# Design review: a nanobody against a DUF2922 domain-containing protein

A phenylalanine in a surface loop stands out at this site on the target, a DUF2922 domain-containing protein from Bacillaceae. All structures and binding outcomes described here were computed, and none was measured.

Target sequence: MENVLELYFLTEEGKTAKLSIDNPKMPVDQEAVRQAMDIIIESKVFLTKSGFYVSKEEAQLVETAKTEYSFM

Starting nanobody: QVQLVESGGGLVQPGGSLRLSCAASGFSDGAFSSAARGWFRQAPGQGLEAVAAIDADGSSTLYADSVKGRFTISRDNSKNTLYLQMNSLRAEDTAVYYCAAMLLDEDDGDVGKIYWGQGTLVTVSS

Computed backbone of the complex, before any changes:
């Protein structure tokens, strides 16, 4: 199973921006995610094409299950 | 496989020094050196705190007020390595320290991916 944590922010230009983390530590702790997003905003290190992140919009955990069928 | 691996943590007495390293592997050529990079920490029972950061083009650095004058972020792009020099360590600096890097998508500069290391423990205690 592959997991991607997608973090969505509003930028200074008013656009939705996404940051993703492959294979996040499971289970995802919602409070830890909220704090990480706040820190990403407050650090002002992470500049997008549309400016700095200014607020949190949402976070999504995207889980992908794959079943492989071998034809030997 | 992109990996960030922190090292250099350990037990140190108050007033001591440690140098943390973050070795990057699996990035395409130049990607890590062009990424926004930083150090974060999480003390036991506390939230995550940004400690120090260097911007994508390397022209400016940021430090948390709690570490200014004591910690220095630096890099060696030829070795794909980020450093944190920690001097005058205090008990409140005890935490797991994480290296992070953010790369923006070449086609959509509003889409990025952030990479984190597994962390290295720093304990400041007598």
């Amino acid at each position: 199973m592959e997991n991607v944590l997608e973090l969505y922010f509003l930028t200074e230009e008013g656009k939705t921006a996404k940051l993703s983390i492959d294979n996040p530590k499971m289970p995802v702790d919602q409070e830890a995610v909220r704090q990480a997003m706040d820190i990403i905003i407050e650090s002002k290190v992470f500049l997008t094409k549309s400016g700095f992140y200014v607020s949190k919009e949402e976070a999504q955990l995207v889980e992908t299950a794959k079943t492989e069928y071998s034809f030997m | 496989q992109v990996q960030l691996v922190e090292s250099g943590g350990g037990l140190v007495q108050p007033g001591g020094s440690l140098r943390l390293s973050c070795a990057a592997s699996g990035f395409s050529d130049g990607a890590f050196s062009s990424a926004a990079r930083g150090w974060f920490r999480q003390a036991p029972g506390q939230g995550l705190e940004a400690v120090a950061a260097i911007d994508a083009d390397g022209s400016s650095t940021l430090y948390a007020d709690s570490v200014k004058g004591r910690f220095t972020i630096s890099r060696d792009n030829s070795k794909n390595t980020l450093y944190l020099q920690m001097n005058s360590l205090r008990a409140e600096d005890t935490a797991v320290y994480y290296c992070a890097a953010m790369l923006l998508d070449e086609d959509d500069g509003d889409v990025g991916k952030i990479y984190w290391g597994q962390g290295t423990l720093v304990t400041v205690s007598s």

Numbering is sequential along each chain, not by an antibody scheme. That phenylalanine, target F46, initially touched binder A36 in CDR1, F40 in the framework, and M102 and I114 in CDR3. The CDR3 backbone also paired with a target strand at K18 and S20. Each round applied its swaps to the running best.

## Round 1: M102Q

M102Q replaced a CDR3 methionine that lay against target L19 and F46. Judged against the starting design, the variant's predicted hold on the target was firmer, and it became the running best. Glutamine gave up L19, kept F46 and hydrogen-bonded to target Y53. Its amide probably supplied a polar partner at about methionine's reach.

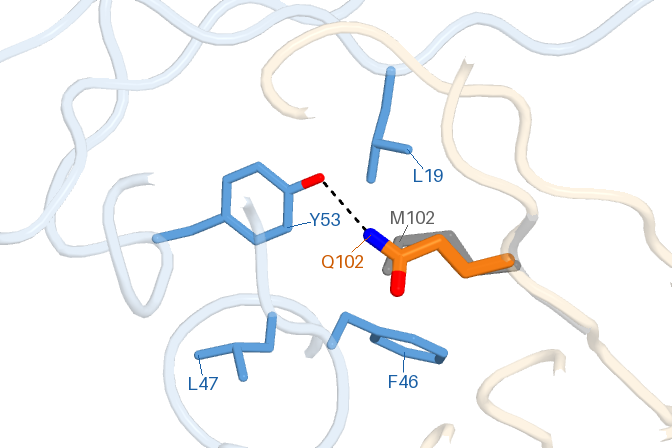
M102Q is shown with the old side chain in gray, the new one in orange, and target L19, F46, L47 and Y53 in blue. Throughout, dashed lines are the polar contacts of just the one model drawn; the text follows the consensus of the predictions, so the two can differ.

## Round 2: L104F/D110E

L104F/D110E changed two CDR3 residues. L104 had grazed target L47 and T48, while D110 touched target A17 and K49 and hydrogen-bonded to K18, T48 and S50. The pair severely compromised predicted affinity and was dropped. No reliable bound structure emerged, so neither enlarged side chain could be singled out.

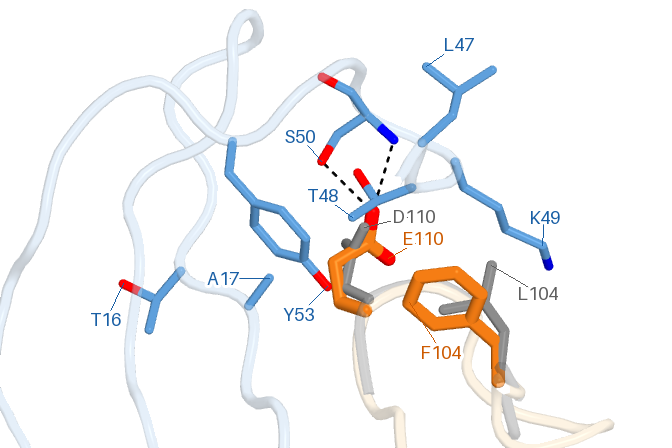
L104F/D110E is shown near target A17, L47, T48, K49 and S50.

## Round 3: G112Y

G112Y replaced the CDR3 glycine whose backbone bonded to target K18 and S20. Due to this swap, the modelled interaction was badly undermined, and glycine stayed. The nanobody could not be placed with confidence, perhaps because the closely paired backbones left no room for a ring.

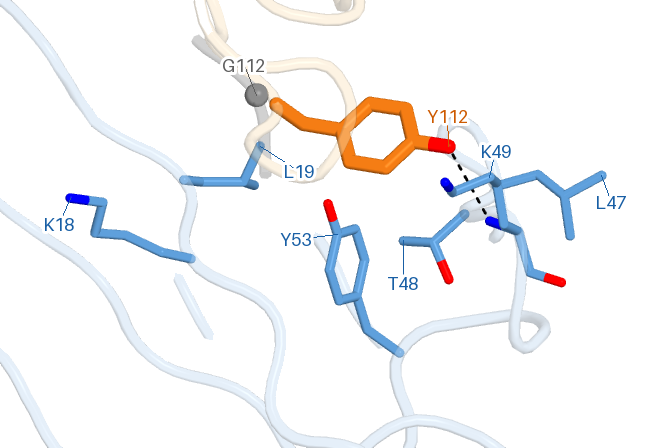
G112Y is shown among target K18, L19, T48 and Y53.

## Round 4: K113R/I114L

K113R/I114L altered neighbors in CDR3. K113 had formed a salt bridge with target D22, and I114 had touched target I21, I40 and F46 while bonding to the S20 backbone. The variant showed improved predicted binding, and both swaps were carried forward. Arginine kept the bridge and added contact with target S20, while leucine exchanged target I40 for L19. A closer fit to the strand was plausible, though neither swap could be credited alone.

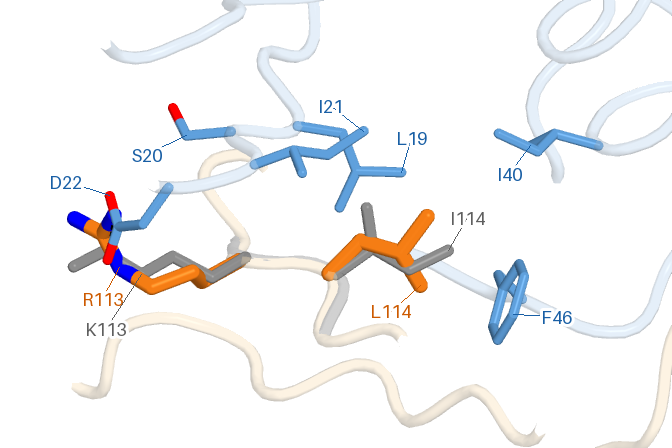
K113R/I114L is shown with target L19, S20, I21, D22, I40 and F46.

## Round 5: L62Q/Q102Y

L62Q/Q102Y changed a CDR2 leucine that skimmed target S43 and the glutamine that engaged target F46 and Y53. Against the running best, the variant's computed hold was looser, and it was set aside. Q62 stayed peripheral. Y102 touched target L19 and F46 and bonded to the L47 backbone, but no longer to Y53, a possible source of the loss. Elsewhere, binder L104 gained contact with target T48, and binder R113 stopped packing against target D22.

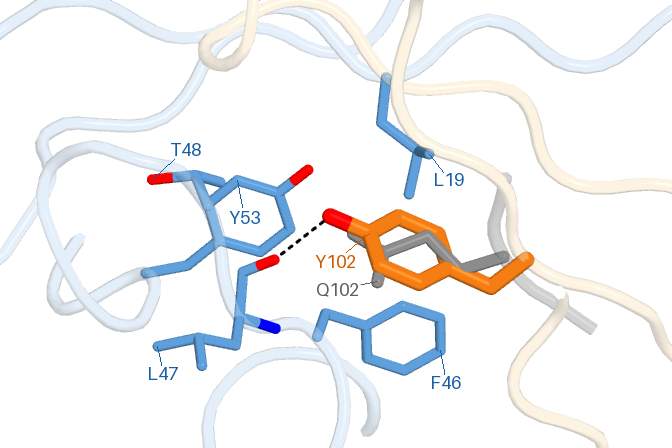
Q102Y is shown beside target L19, F46, L47, T48 and Y53.

## Round 6: L62Q

L62Q alone replaced the leucine near target S43. The swap left predicted affinity about the same and was not adopted. Glutamine only brushed target S43, K44 and V45. This apparent tolerance pointed to Q102Y as the liability in round 5.

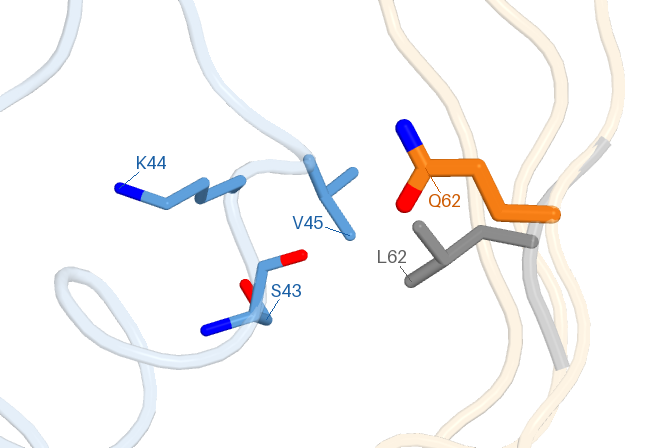
L62Q is shown near target S43, K44 and V45.

## Round 7: D110A

D110A removed the CDR3 carboxylate that hydrogen-bonded to target T48 and S50. With this swap, the modelled interaction was undermined, so aspartate remained. Alanine preserved the contact with target A17 and the backbone bond to K18 but lost the bonds to T48 and S50, suggesting that the carboxylate anchored that loop.

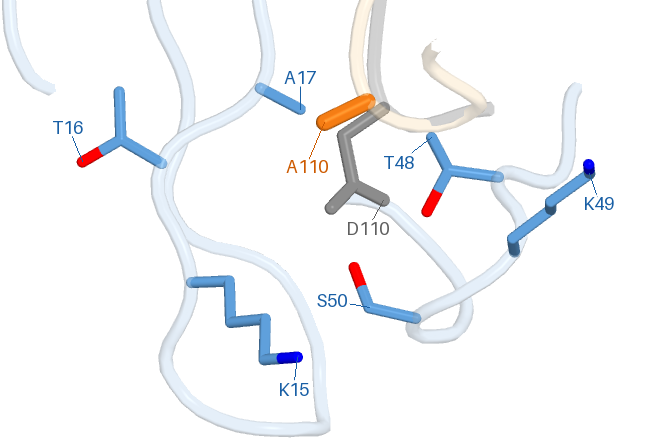
D110A is shown with target A17, T48, K49 and S50.

## Round 8: G112Q

G112Q put a flexible polar side chain on the glycine paired with target K18 and S20. The variant showed greatly reduced predicted binding and was discarded. No dependable complex was obtained. Because glutamine fared like tyrosine, the likely trouble was bulk in general rather than aromatic character.

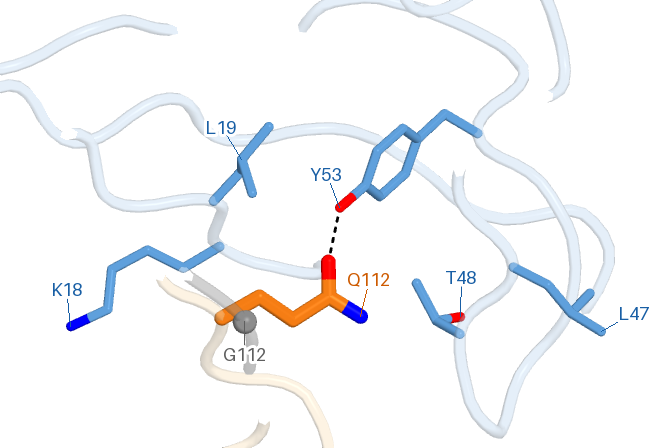
G112Q is shown among target K18, L19, L47, T48 and Y53.

## Round 9: Q102V

Q102V shortened the CDR3 residue that touched target F46 and bonded to Y53. Judged against the running best, the predicted hold was looser, and glutamine stayed. Valine met target L19 and F46 but offered no side-chain hydrogen bond. Binder R113 also lost its packing against target S20, and binder L114 against target L19 and F46, so the cost may have been spread across CDR3.

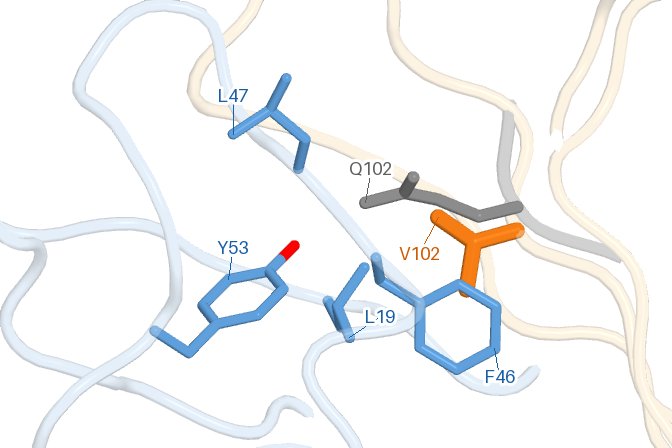
Q102V is shown beside target L19, F46, L47 and Y53.

## Round 10: R113Y

R113Y replaced the CDR3 arginine that lay along target S20 and formed a salt bridge with D22. The swap sharply compromised computed affinity and was rejected. Tyrosine retained only S20, and binder D110 lost its bond to target T48. Removing the positive charge opposite D22 was the likeliest cause.

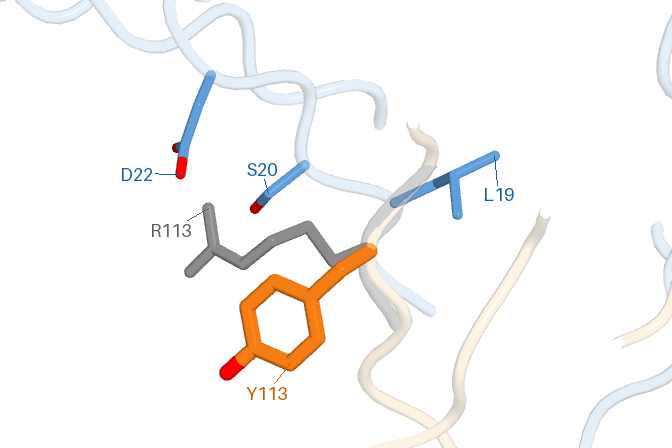
R113Y is shown with target L19, S20 and D22.

## Round 11: G109W/R113Y

G109W/R113Y combined that tyrosine with a swap at a CDR3 glycine whose backbone bonded to target K49. Due to the pair, the predicted interaction was heavily undermined, and neither was kept. Tryptophan preserved the backbone bond and leaned on K49, while binder V111 settled against target K18. These additions apparently could not make up for the missing salt bridge.

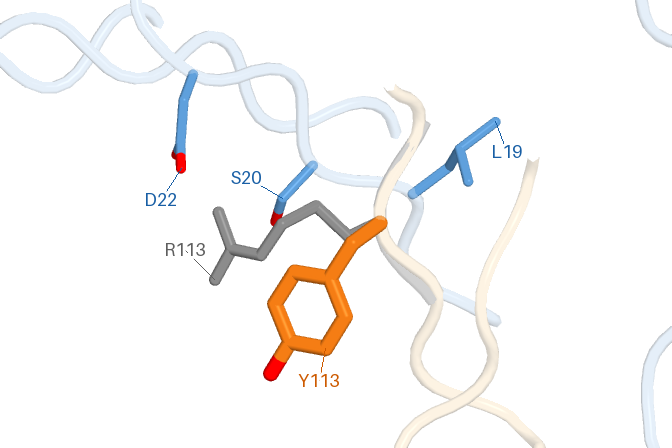
R113Y in the double variant is shown with target L19, S20 and D22.

## Round 12: A36F

A36F enlarged the binder's CDR1 alanine, which rested on target F46. The variant showed reduced modelled binding and was not retained. The new ring met target L47 instead of F46. Binder L62 gained contact with target V45, while binder R113 lost packing against target D22, hinting that the bulk shifted how the nanobody sat.

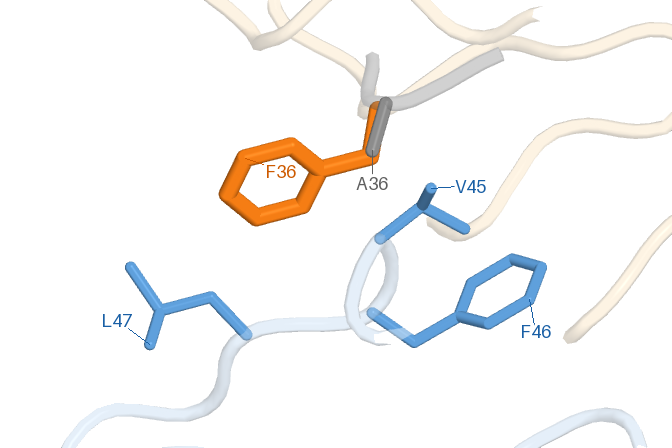
Binder A36F is shown near target V45, F46 and L47.

## Round 13: A53M/G112D

A53M/G112D changed a CDR2 alanine touching target V45 and the glycine paired with target K18 and S20. Compared with the running best, the expected hold was far looser, and both swaps were dropped. The bound arrangement was too uncertain to interpret. Rounds 3 and 8 made G112D the natural suspect, but the effect of A53M remained unknown.

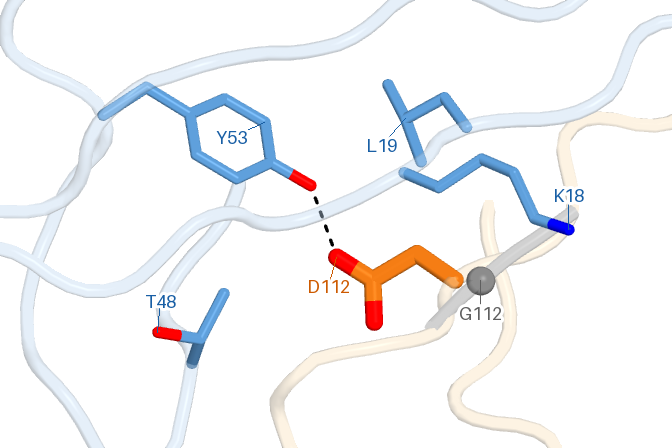
G112D is shown among target K18, L19, T48 and Y53.

## Round 14: Q102V/R113K

Q102V/R113K replaced the glutamine bonded to target Y53 and the arginine bridged to target D22. The pair spared predicted affinity without raising it, so the running best stood. Valine touched target L19 and F46, binder L114 lost both, and lysine kept the salt bridge. The contacts did not explain why valine was tolerated alongside lysine but not arginine.

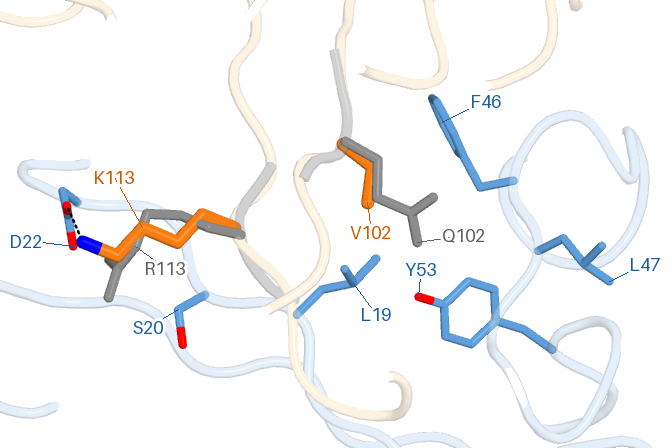
Q102V/R113K is shown with target L19, S20, D22, F46 and Y53.

## Round 15: D110L/V111W

D110L/V111W replaced the aspartate bonded to target T48 and S50 and a CDR3 valine that scarcely reached target K18. Due to these swaps, the computed interaction was undermined, and they were set aside. Leucine touched target K15 and A17 and kept the backbone bond to K18, while tryptophan lay against K18. As in round 7, the lost loop hydrogen bonds were a likely cause, here despite added packing.

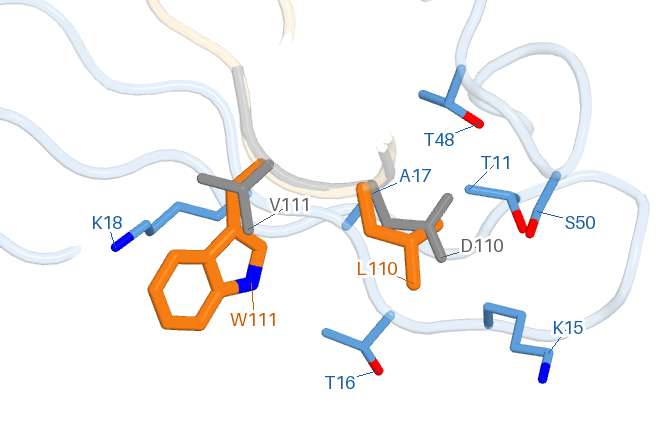
D110L/V111W is shown near target K15, A17, K18, T48 and S50.

## Round 16: L104Y

L104Y replaced a CDR3 leucine in glancing contact with target L47, T48 and K49. The swap severely compromised predicted affinity, and leucine stayed. Yet tyrosine pressed against L47 and T48 and bonded to the L47 backbone, and binder Q102 gained contact with target L19. These contacts did not account for the loss, although the ring may have crowded the loop.

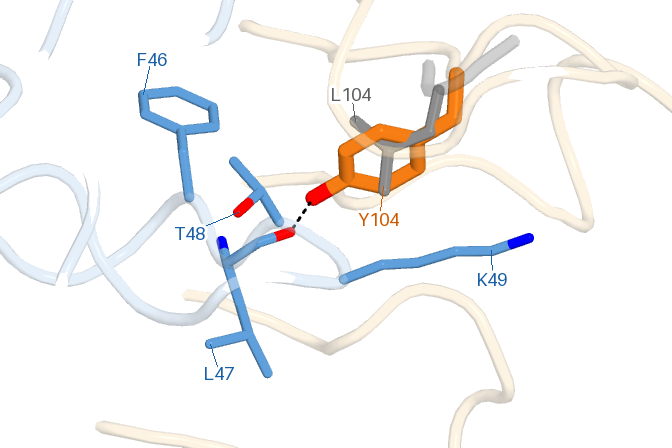
L104Y is shown beside target F46, L47, T48 and K49.

## Round 17: R37L

R37L replaced a CDR1 arginine that lightly brushed target V45. The variant showed improved predicted binding and became the running best. Leucine only grazed target F46, and binder R113 lost packing against target S20 and D22 while keeping its salt bridge. The contacts offered no clear reason for the gain; removing a charge beside a hydrophobic patch may have helped.

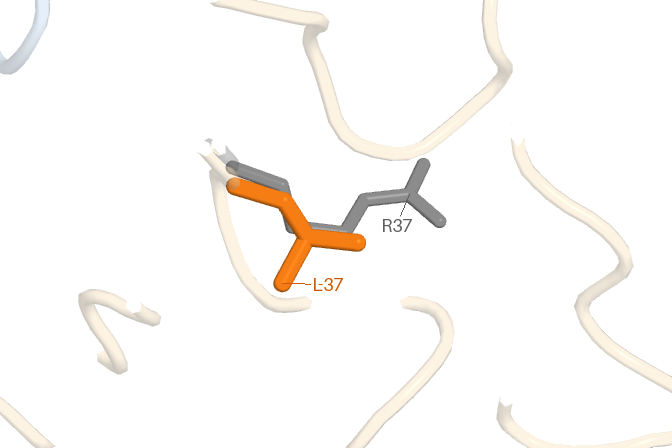
R37L is shown with no target residue close enough to be drawn.

## Round 18: Q102I

Q102I replaced a glutamine that now touched target F46 and bonded to both Y53 and the L47 backbone. Judged against the running best, the modelled hold was looser, and the swap was dropped. Isoleucine met target L19 and F46 but made neither bond, which probably contributed. Binder L114 lost contact with target L19 and F46, and binder F40 with target V45. New contacts from binder L48 and L62 to the target helix apparently did not compensate.

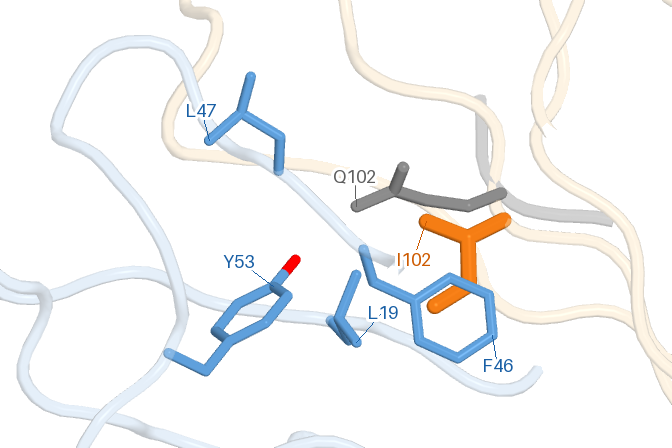
Q102I is shown beside target L19, F46, L47 and Y53.

## Round 19: A36S

A36S added a hydroxyl to the binder alanine resting on target F46. The swap left predicted affinity essentially unchanged, and alanine was retained. Serine kept the F46 contact that phenylalanine had lost, suggesting that size mattered more here than polarity.

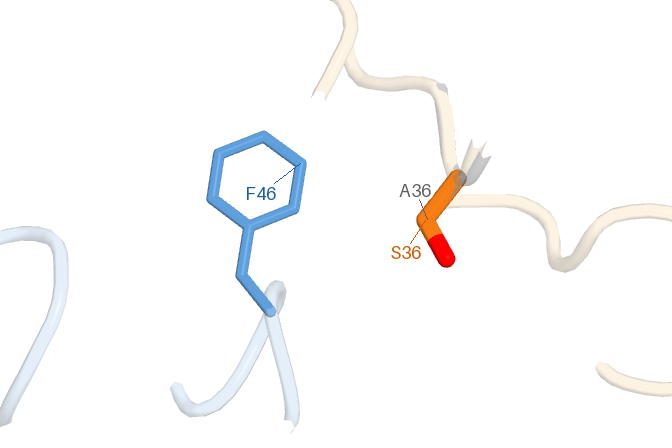
Binder A36S is shown against target F46.

## What the predictions favor

The best design overall came from round 17 and carried R37L/M102Q/K113R/I114L. Its predicted binding was far better than that of the start, and its interface was modelled with confidence.

Final nanobody: QVQLVESGGGLVQPGGSLRLSCAASGFSDGAFSSAALGWFRQAPGQGLEAVAAIDADGSSTLYADSVKGRFTISRDNSKNTLYLQMNSLRAEDTAVYYCAAQLLDEDDGDVGRLYWGQGTLVTVSS

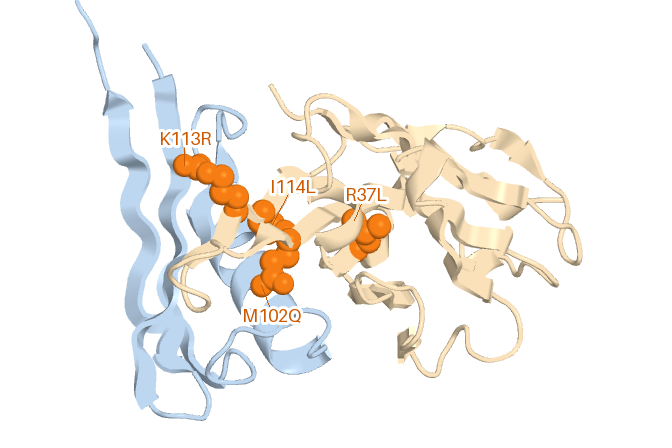
The whole final complex is shown with the target in pale blue, the binder in pale orange and the side chains that differ from the start as orange spheres.

The predictions favored a CDR3 paired backbone to backbone with target K18 and S20, with glycine at binder position 112. Polar anchors flanked that glycine: aspartate at 110 for target T48 and S50, and arginine or lysine at 113 for target D22. Glutamine was preferred at 102, where it reached target Y53, although valine kept pace when combined with lysine at 113.

Around target F46, the favored binder offered a small residue at 36 and an aliphatic one at 114, with leucine preferred over arginine at 37. Binder F40 and A53 covered the hydrophobic patch near target V45, though neither was varied alone. Binder position 62 tolerated a polar swap.

The changes to avoid were adding a side chain at binder position 112, losing the carboxylate at 110 or the positive charge at 113, and placing aromatic bulk at 36, 104 or probably 102. Extra contact from large side chains did not make up for lost polar anchors in these predictions.